Client: A tyrosine stands out on a helix near the end of my target, a bacterial BrnT family toxin, with arginines just before it. I am designing a nanobody against it.

The target sequence: MIFEWDEEKNELNKSKHGISFEKATEVFDDPDRVEYFDELHSDEEDRWIVIGYAGDILFVVFTERESGNVTRLISARRATAYERREYYGNN

The starting nanobody: QVQLAETGGGLVQPGGARTLSCAASESILSMKAMGWYRQAPGKPRELVAEILSNGQIYYGDSLKGRFTISRDNAANTVNLQMNNLAPEDTALYYCNAFVKRNGVLTDYWGQGTQVTVSS

The predicted pose of the binder on its target:
Amino acid sequence: MIFEWDEEKNELNKSKHGISFEKATEVFDDPDRVEYFDELHSDEEDRWIVIGYAGDILFVVFTERESGNVTRLISARRATAYERREYYGNN
Amino acid sequence: QVQLAETGGGLVQPGGARTLSCAASESILSMKAMGWYRQAPGKPRELVAEILSNGQIYYGDSLKGRFTISRDNAANTVNLQMNNLAPEDTALYYCNAFVKRNGVLTDYWGQGTQVTVSS
């Protein structure tokens, strides 16, 4: 899987959430991850959410590029208690 | 129906310690998650601590380092050890169990136990 992101957004994400996009890519190696469509933010480009483990349970927003060959990270943060229930309630 | 019974609440001096216990009417090994929440007057209910079925533990952000959650499989209880208590810890503490049964996800709540830290 090939990942990309805007480096300026990565720096902002580290400042705001304490999580690098490099670290956030690890959620895609989690076989128990939960992915779903982000209907609220999919106006001009389809956006997806993954909830998965990378040292903690993370909430990562991404889009697909190059016909699904490239995964573009948009934001990453720790999952809330409610979002963790999506993760462990479905597994 | 899962029934949860909290014990261990009461009045405590600042800097003191207290252990809350939650007894479950069904095996705690079958729960997806168990934990403790609290609600102070005029505030929303907030996570204190939870244990997931895989053993992972999460604490509320303002509580880490002072509180410890554990499971006692022999007693079928989930316990919350609270140390160095302060007046801002005064709240009604609820036990919670998150259960998947016949494909349905359900939260069960205890009646709550009051912890009051005198100022």

Consultant: That is the target's Tyr88, on a helix with Arg84 and Arg85. Numbering simply runs along each chain, without an antibody scheme. Every structure and outcome here is a prediction, with no binding measurements behind it. The starting nanobody has no reliable pose, and each variant is compared with the template, the best design so far.

Client: What do Ala33Leu in the binder's CDR1 and Leu105Thr in CDR3 do?

Consultant: The variant scores above the start and becomes the template. A pose emerges, with Leu33 against the target's Tyr88 and Thr105 grazing its Gly89. Leucine plausibly covers the ring better than alanine could, but the two swaps share the credit.

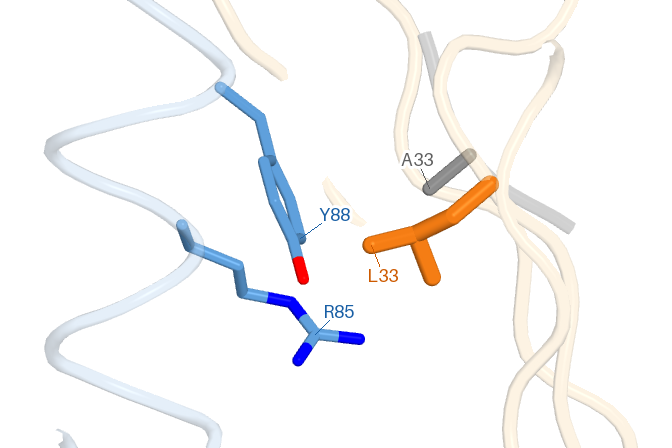
Ala33Leu beside target Arg85 and Tyr88, with the old side chain gray, the new one orange and target residues blue. In every panel, a dashed line is a polar contact in that particular model; the description keeps to bonds found in a majority of the models.

Client: How about Lys32Asn in CDR1, Tyr58Trp in CDR2 and Thr105Ser?

Consultant: Computed binding goes down, and the pose becomes uncertain. In the template, Lys32 hydrogen-bonds to the backbone of target Asn91, while Tyr58 hydrogen-bonds to target Asp56 and rests on Arg84. Asparagine may lack the reach and tryptophan may be too bulky; Thr105 has only a faint contact to lose.

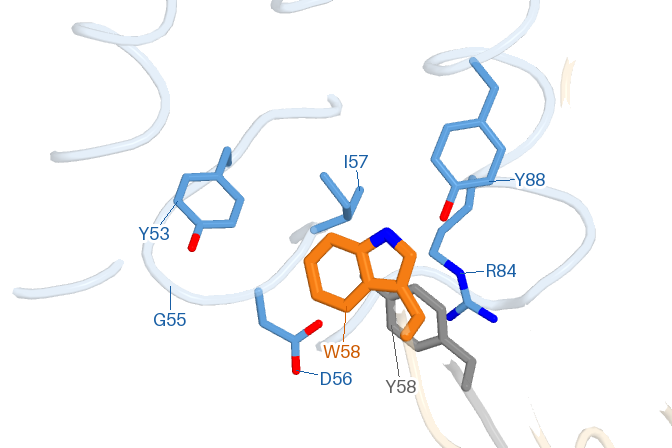
Tyr58Trp among target Asp56, Ile57, Arg84 and Tyr88.

Client: And Asn54Asp in CDR2?

Consultant: It scores level with the template, which stays. Neither side chain holds a steady target contact here. Binder Lys32 loses its bond to the target's Asn91 backbone, at no evident cost.

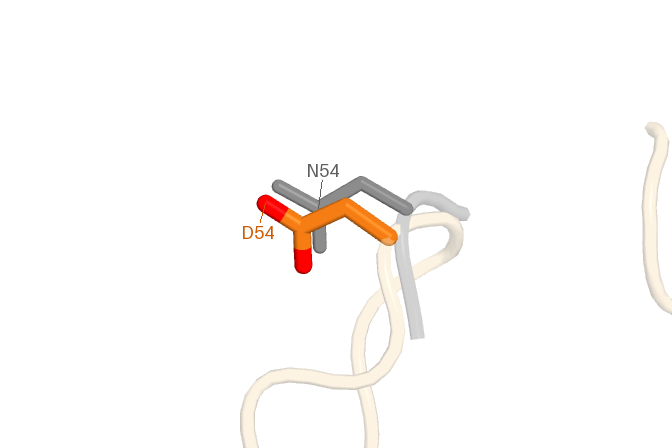
Asn54Asp, with no target residue close enough to draw.

Client: What about Lys32Ser with Tyr58Gln?

Consultant: The pair underperforms in silico, with no dependable pose. Serine is much shorter than the lysine that reaches target Asn91, and glutamine offers no ring to lay against target Arg84. Since losing the Lys32 bond seemed harmless before, I suspect position 58, though neither swap is isolated.

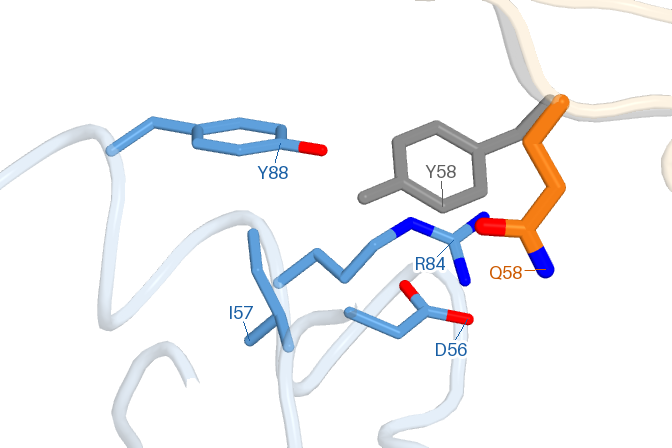
Tyr58Gln laid onto the template's pose, near target Asp56, Ile57, Arg84 and Tyr88.

Client: Suppose we combine Lys32Trp with Asp107Glu in CDR3.

Consultant: That scores far below the template and cannot be placed reliably. Binder Asp107 forms a salt bridge with target Arg85. Glutamate keeps the charge, but its extra carbon may misplace it; alternatively, tryptophan may crowd the target around Asn91.

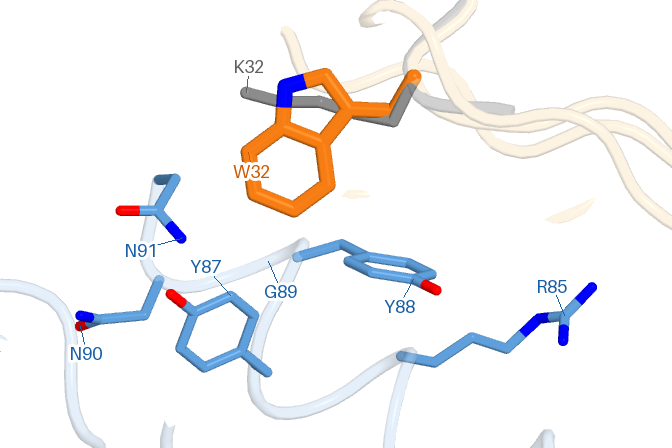
Lys32Trp superimposed on the template's pose, by target Tyr88, Gly89, Asn90 and Asn91.

Client: What comes of Glu50Val and Tyr58Lys in CDR2, plus Phe98Tyr in CDR3?

Consultant: They are predicted to diminish binding sharply, leaving the pose unresolved. Valine cannot replace Glu50's salt bridges to target Arg84 and Arg85, and lysine puts a positive charge where Tyr58 lies on Arg84. Phe98, which sits against target Arg85, Tyr88 and Gly89, also gains a hydroxyl that may not fit.

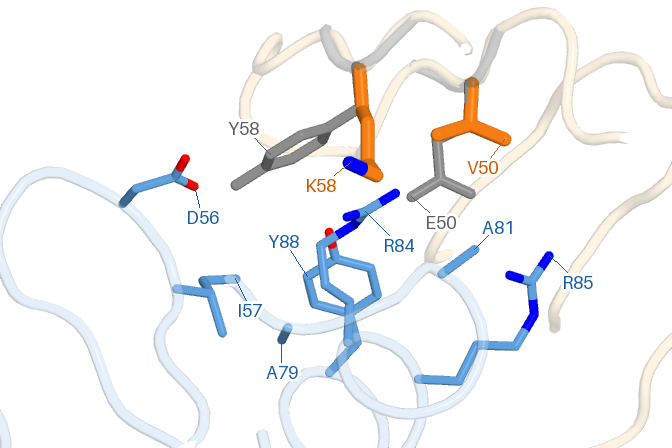
Tyr58Lys and Glu50Val laid onto the template's pose, near target Asp56, Arg84, Arg85 and Tyr88.

Client: And Leu52Ala in CDR2?

Consultant: Computed binding goes up, making this the template. Alanine still touches target Tyr88, as leucine did. Binder Asn54 and Tyr58 now pack on that ring too, with Tyr58 also hydrogen-bonding to it. The smaller side chain seems to let its neighbors close in.

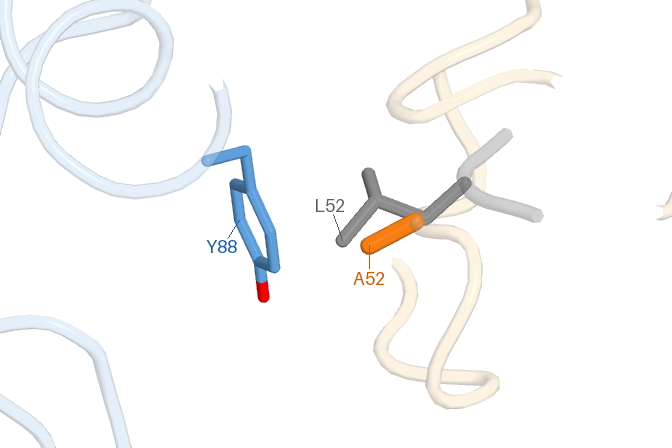
Leu52Ala next to target Tyr88.

Client: How do Ser53Asn, Gln56Leu and Tyr58Phe fare, all in CDR2?

Consultant: Together they outperform the template in silico and are carried forward. Leu56 keeps glutamine's contact with target Tyr53 and adds target Ile57. Phe58 gives up the hydrogen bond to Tyr88, stays against Arg84 and Tyr88, and also reaches Ile57. Asn53 brushes Tyr88, where serine had no steady contact. Nonpolar side chains probably suit this hydrophobic patch, though no swap can claim the gain alone.

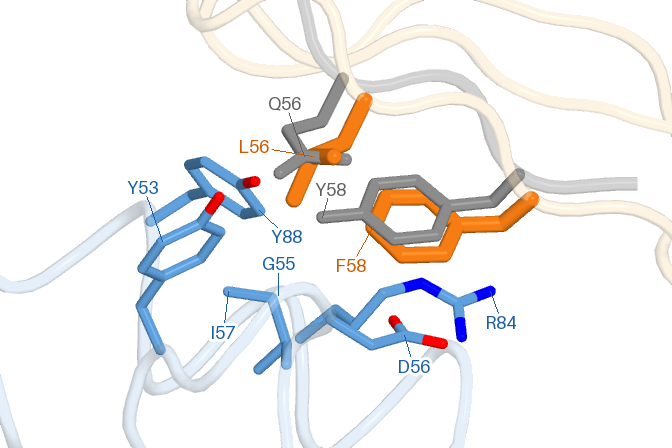
Tyr58Phe and Gln56Leu with target Tyr53, Ile57, Arg84 and Tyr88.

Client: What happens with Leu33Ala, Leu56Gly and Phe58Tyr?

Consultant: Computed binding drops steeply, and no trustworthy pose remains. Alanine shrinks the side chain covering target Arg85 and Tyr88, glycine removes the one on target Tyr53 and Ile57, and tyrosine returns a hydroxyl to the ring beside Ile57. Lost hydrophobic packing is a likely explanation.

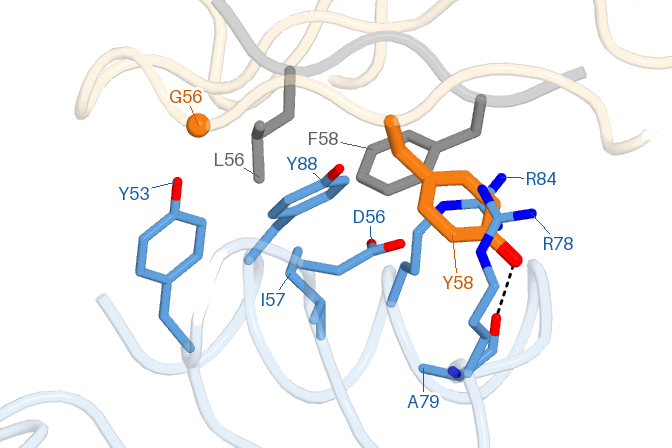
Phe58Tyr and Leu56Gly near target Tyr53, Ile57, Arg84 and Tyr88.

Client: Take Asn54Met, with Phe98Asn and Lys100Asn in CDR3.

Consultant: This variant underperforms badly in silico, its placement uncertain. Methionine cannot match Asn54's hydrogen bond to target Tyr88. The new asparagines replace a ring lying on target Arg85 and Gly89 and a long lysine bonded to the Gly89 backbone. Any of these could be responsible.

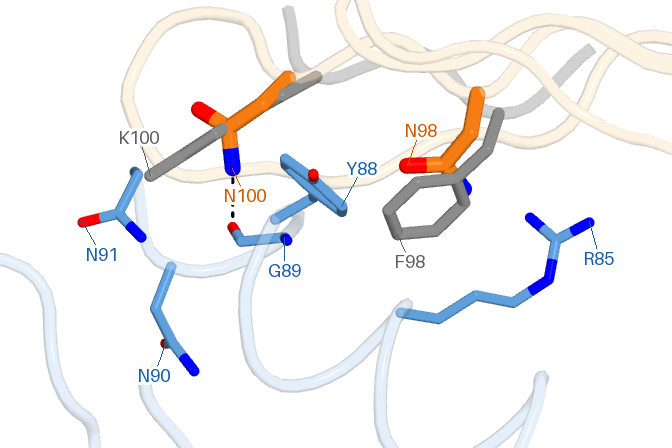
Lys100Asn and Phe98Asn along target Arg85, Tyr88, Gly89 and Asn91.

Client: Does Leu29Ala in CDR1 matter?

Consultant: Computed binding barely moves, so the template stands. Neither leucine nor alanine engages the target steadily.

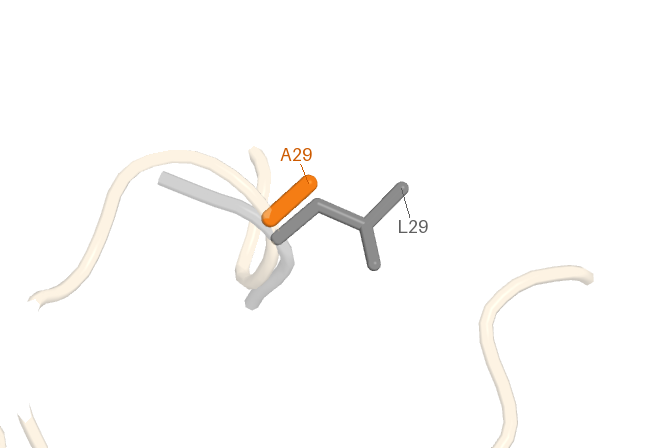
Leu29Ala, with no target residue near enough to show.

Client: And the binder's Ile57Thr in CDR2?

Consultant: It scores about the same and is not kept. Although it lies between two binder residues that contact the target, this position makes no lasting contact with either side chain.

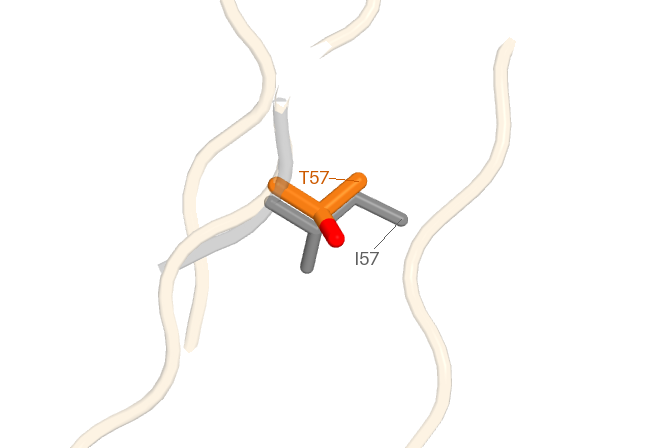
Binder swap Ile57Thr, with no target residue within drawing range.

Client: What about Glu50Gln?

Consultant: It is predicted to diminish binding. Salt bridges to target Arg84 and Arg85 give way to a hydrogen bond with Arg84. Glutamine is nearly the same shape as glutamate, so this lone swap points to the negative charge as what counts.

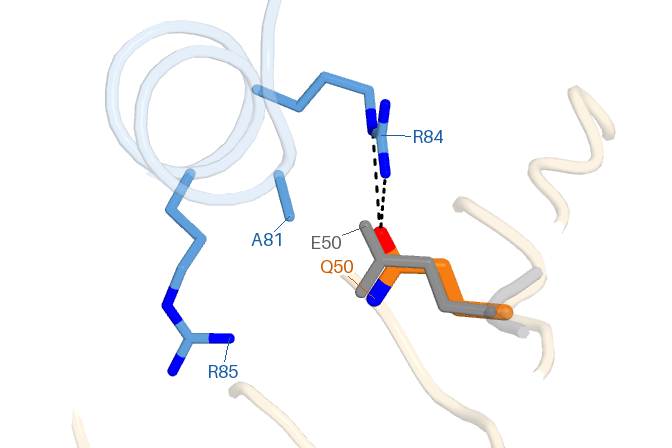
Glu50Gln facing target Ala81, Arg84 and Arg85.

Client: And Val104Glu in CDR3?

Consultant: Predicted binding is essentially unchanged, and the template stays. Neither residue settles against the target, so the added charge has no steady partner there.

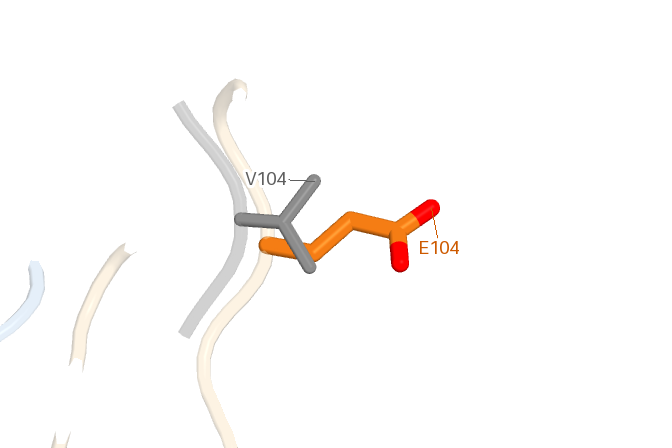
Val104Glu, with no target residue close enough to appear.

Client: How do Leu33Phe, Leu56Ile and, in CDR3, Asn96Arg turn out?

Consultant: They score far below the template, without a credible pose. Asn96 hydrogen-bonds to target Arg85, which would probably repel an arginine. Phenylalanine may overfill Leu33's place against Arg85 and Tyr88, and isoleucine branches differently from the leucine on target Tyr53 and Ile57. Their effects cannot be separated.

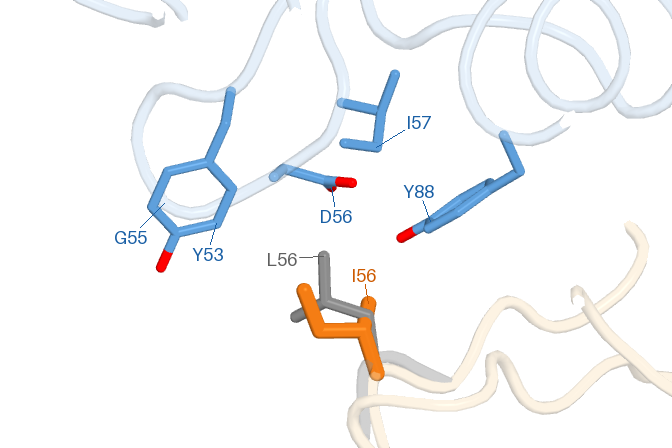
Leu56Ile overlaid on the template's pose, near target Tyr53, Ile57 and Tyr88.

Client: What of Met34Ile in CDR1, together with Asn54Asp and Val104Glu?

Consultant: The combination is predicted to boost binding and becomes the template. Asp54 packs on target Tyr88 and hydrogen-bonds to it, just as Asn54 does, while positions 34 and 104 have no steady contact before or after. The contacts do not explain the gain. Val104Glu alone was neutral, as was Asn54Asp before that position touched Tyr88. Aspartate might now accept a stronger hydrogen bond, or Ile34 might steady the fold.

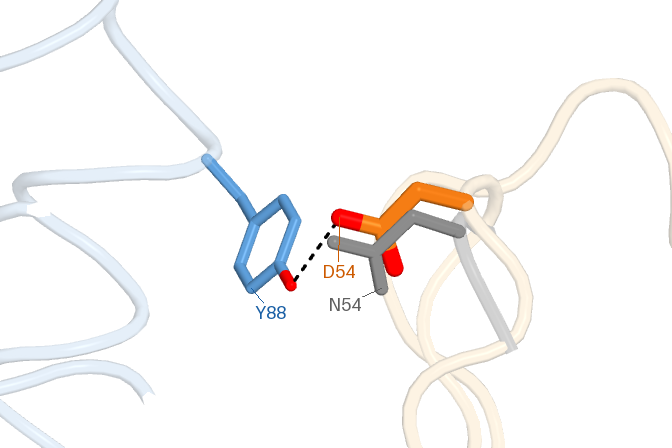
Asn54Asp beside target Tyr88.

Client: And Phe58Tyr, Phe98Trp and Asp107Tyr?

Consultant: Computed binding goes down a long way. Tyr58 keeps target Arg84 but loses Ile57 and Tyr88. Trp98 adds Tyr88 to the contacts with Arg85 and Gly89, yet Tyr107 makes a hydrogen bond to Arg85 in place of the salt bridge, and binder Asn96 loses its own bond to that arginine. The extra packing apparently cannot offset those losses.

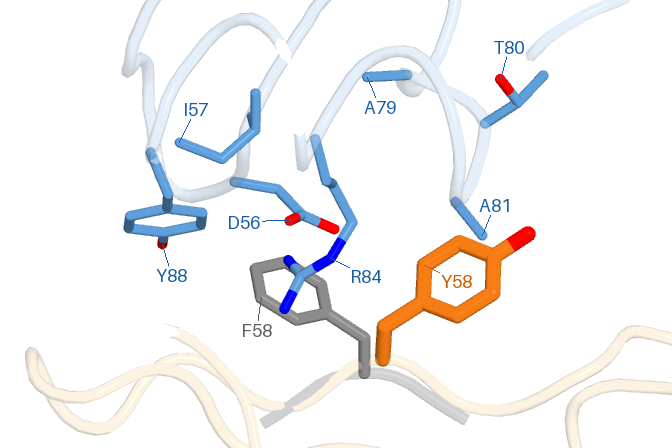
Phe58Tyr near target Asp56, Ile57, Arg84 and Tyr88.

Client: Which design comes out best overall?

Consultant: The template carrying Ala33Leu, Met34Ile, Leu52Ala, Ser53Asn, Asn54Asp, Gln56Leu, Tyr58Phe, Val104Glu and Leu105Thr. It scores far above the start, with a confidently predicted interface.

Its sequence: QVQLAETGGGLVQPGGARTLSCAASESILSMKLIGWYRQAPGKPRELVAEIANDGLIFYGDSLKGRFTISRDNAANTVNLQMNNLAPEDTALYYCNAFVKRNGETTDYWGQGTQVTVSS

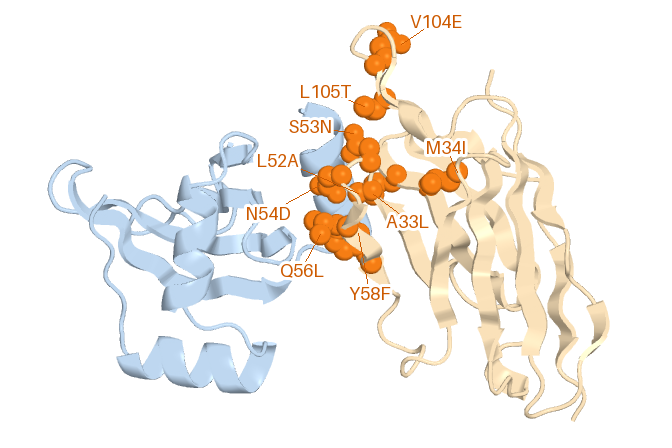
The final complex, with the target pale blue, the binder pale orange and side chains that differ from the start as orange spheres.

Client: So what does this target want from a binder?

Consultant: The predictions favor enclosing target Tyr88 with leucine at binder position 33, a small residue at 52, a hydrogen-bonding aspartate or asparagine at 54, and phenylalanine at 58. Binder Leu56 and Phe58 extend that nonpolar surface over the target's Tyr53 and Ile57 patch.

For the target's arginines, they favor acids: Glu50 pairs with Arg84 and Arg85, and Asp107 with Arg85, which also hydrogen-bonds to Asn96 and framework Tyr37. At the helix end, binder Phe98, Lys100 and Thr105 cover target Gly89, while Lys32 reaches Asn91. Binder positions 29, 57 and 104 tolerate the swaps tried.

The clearest things to avoid, by these predictions, are neutralizing Glu50 and leaving a bulky leucine at 52. Evidence from combined swaps also argues against placing positive charges near the arginines, replacing Asp107 or Phe98, and trimming the leucines at 33 and 56.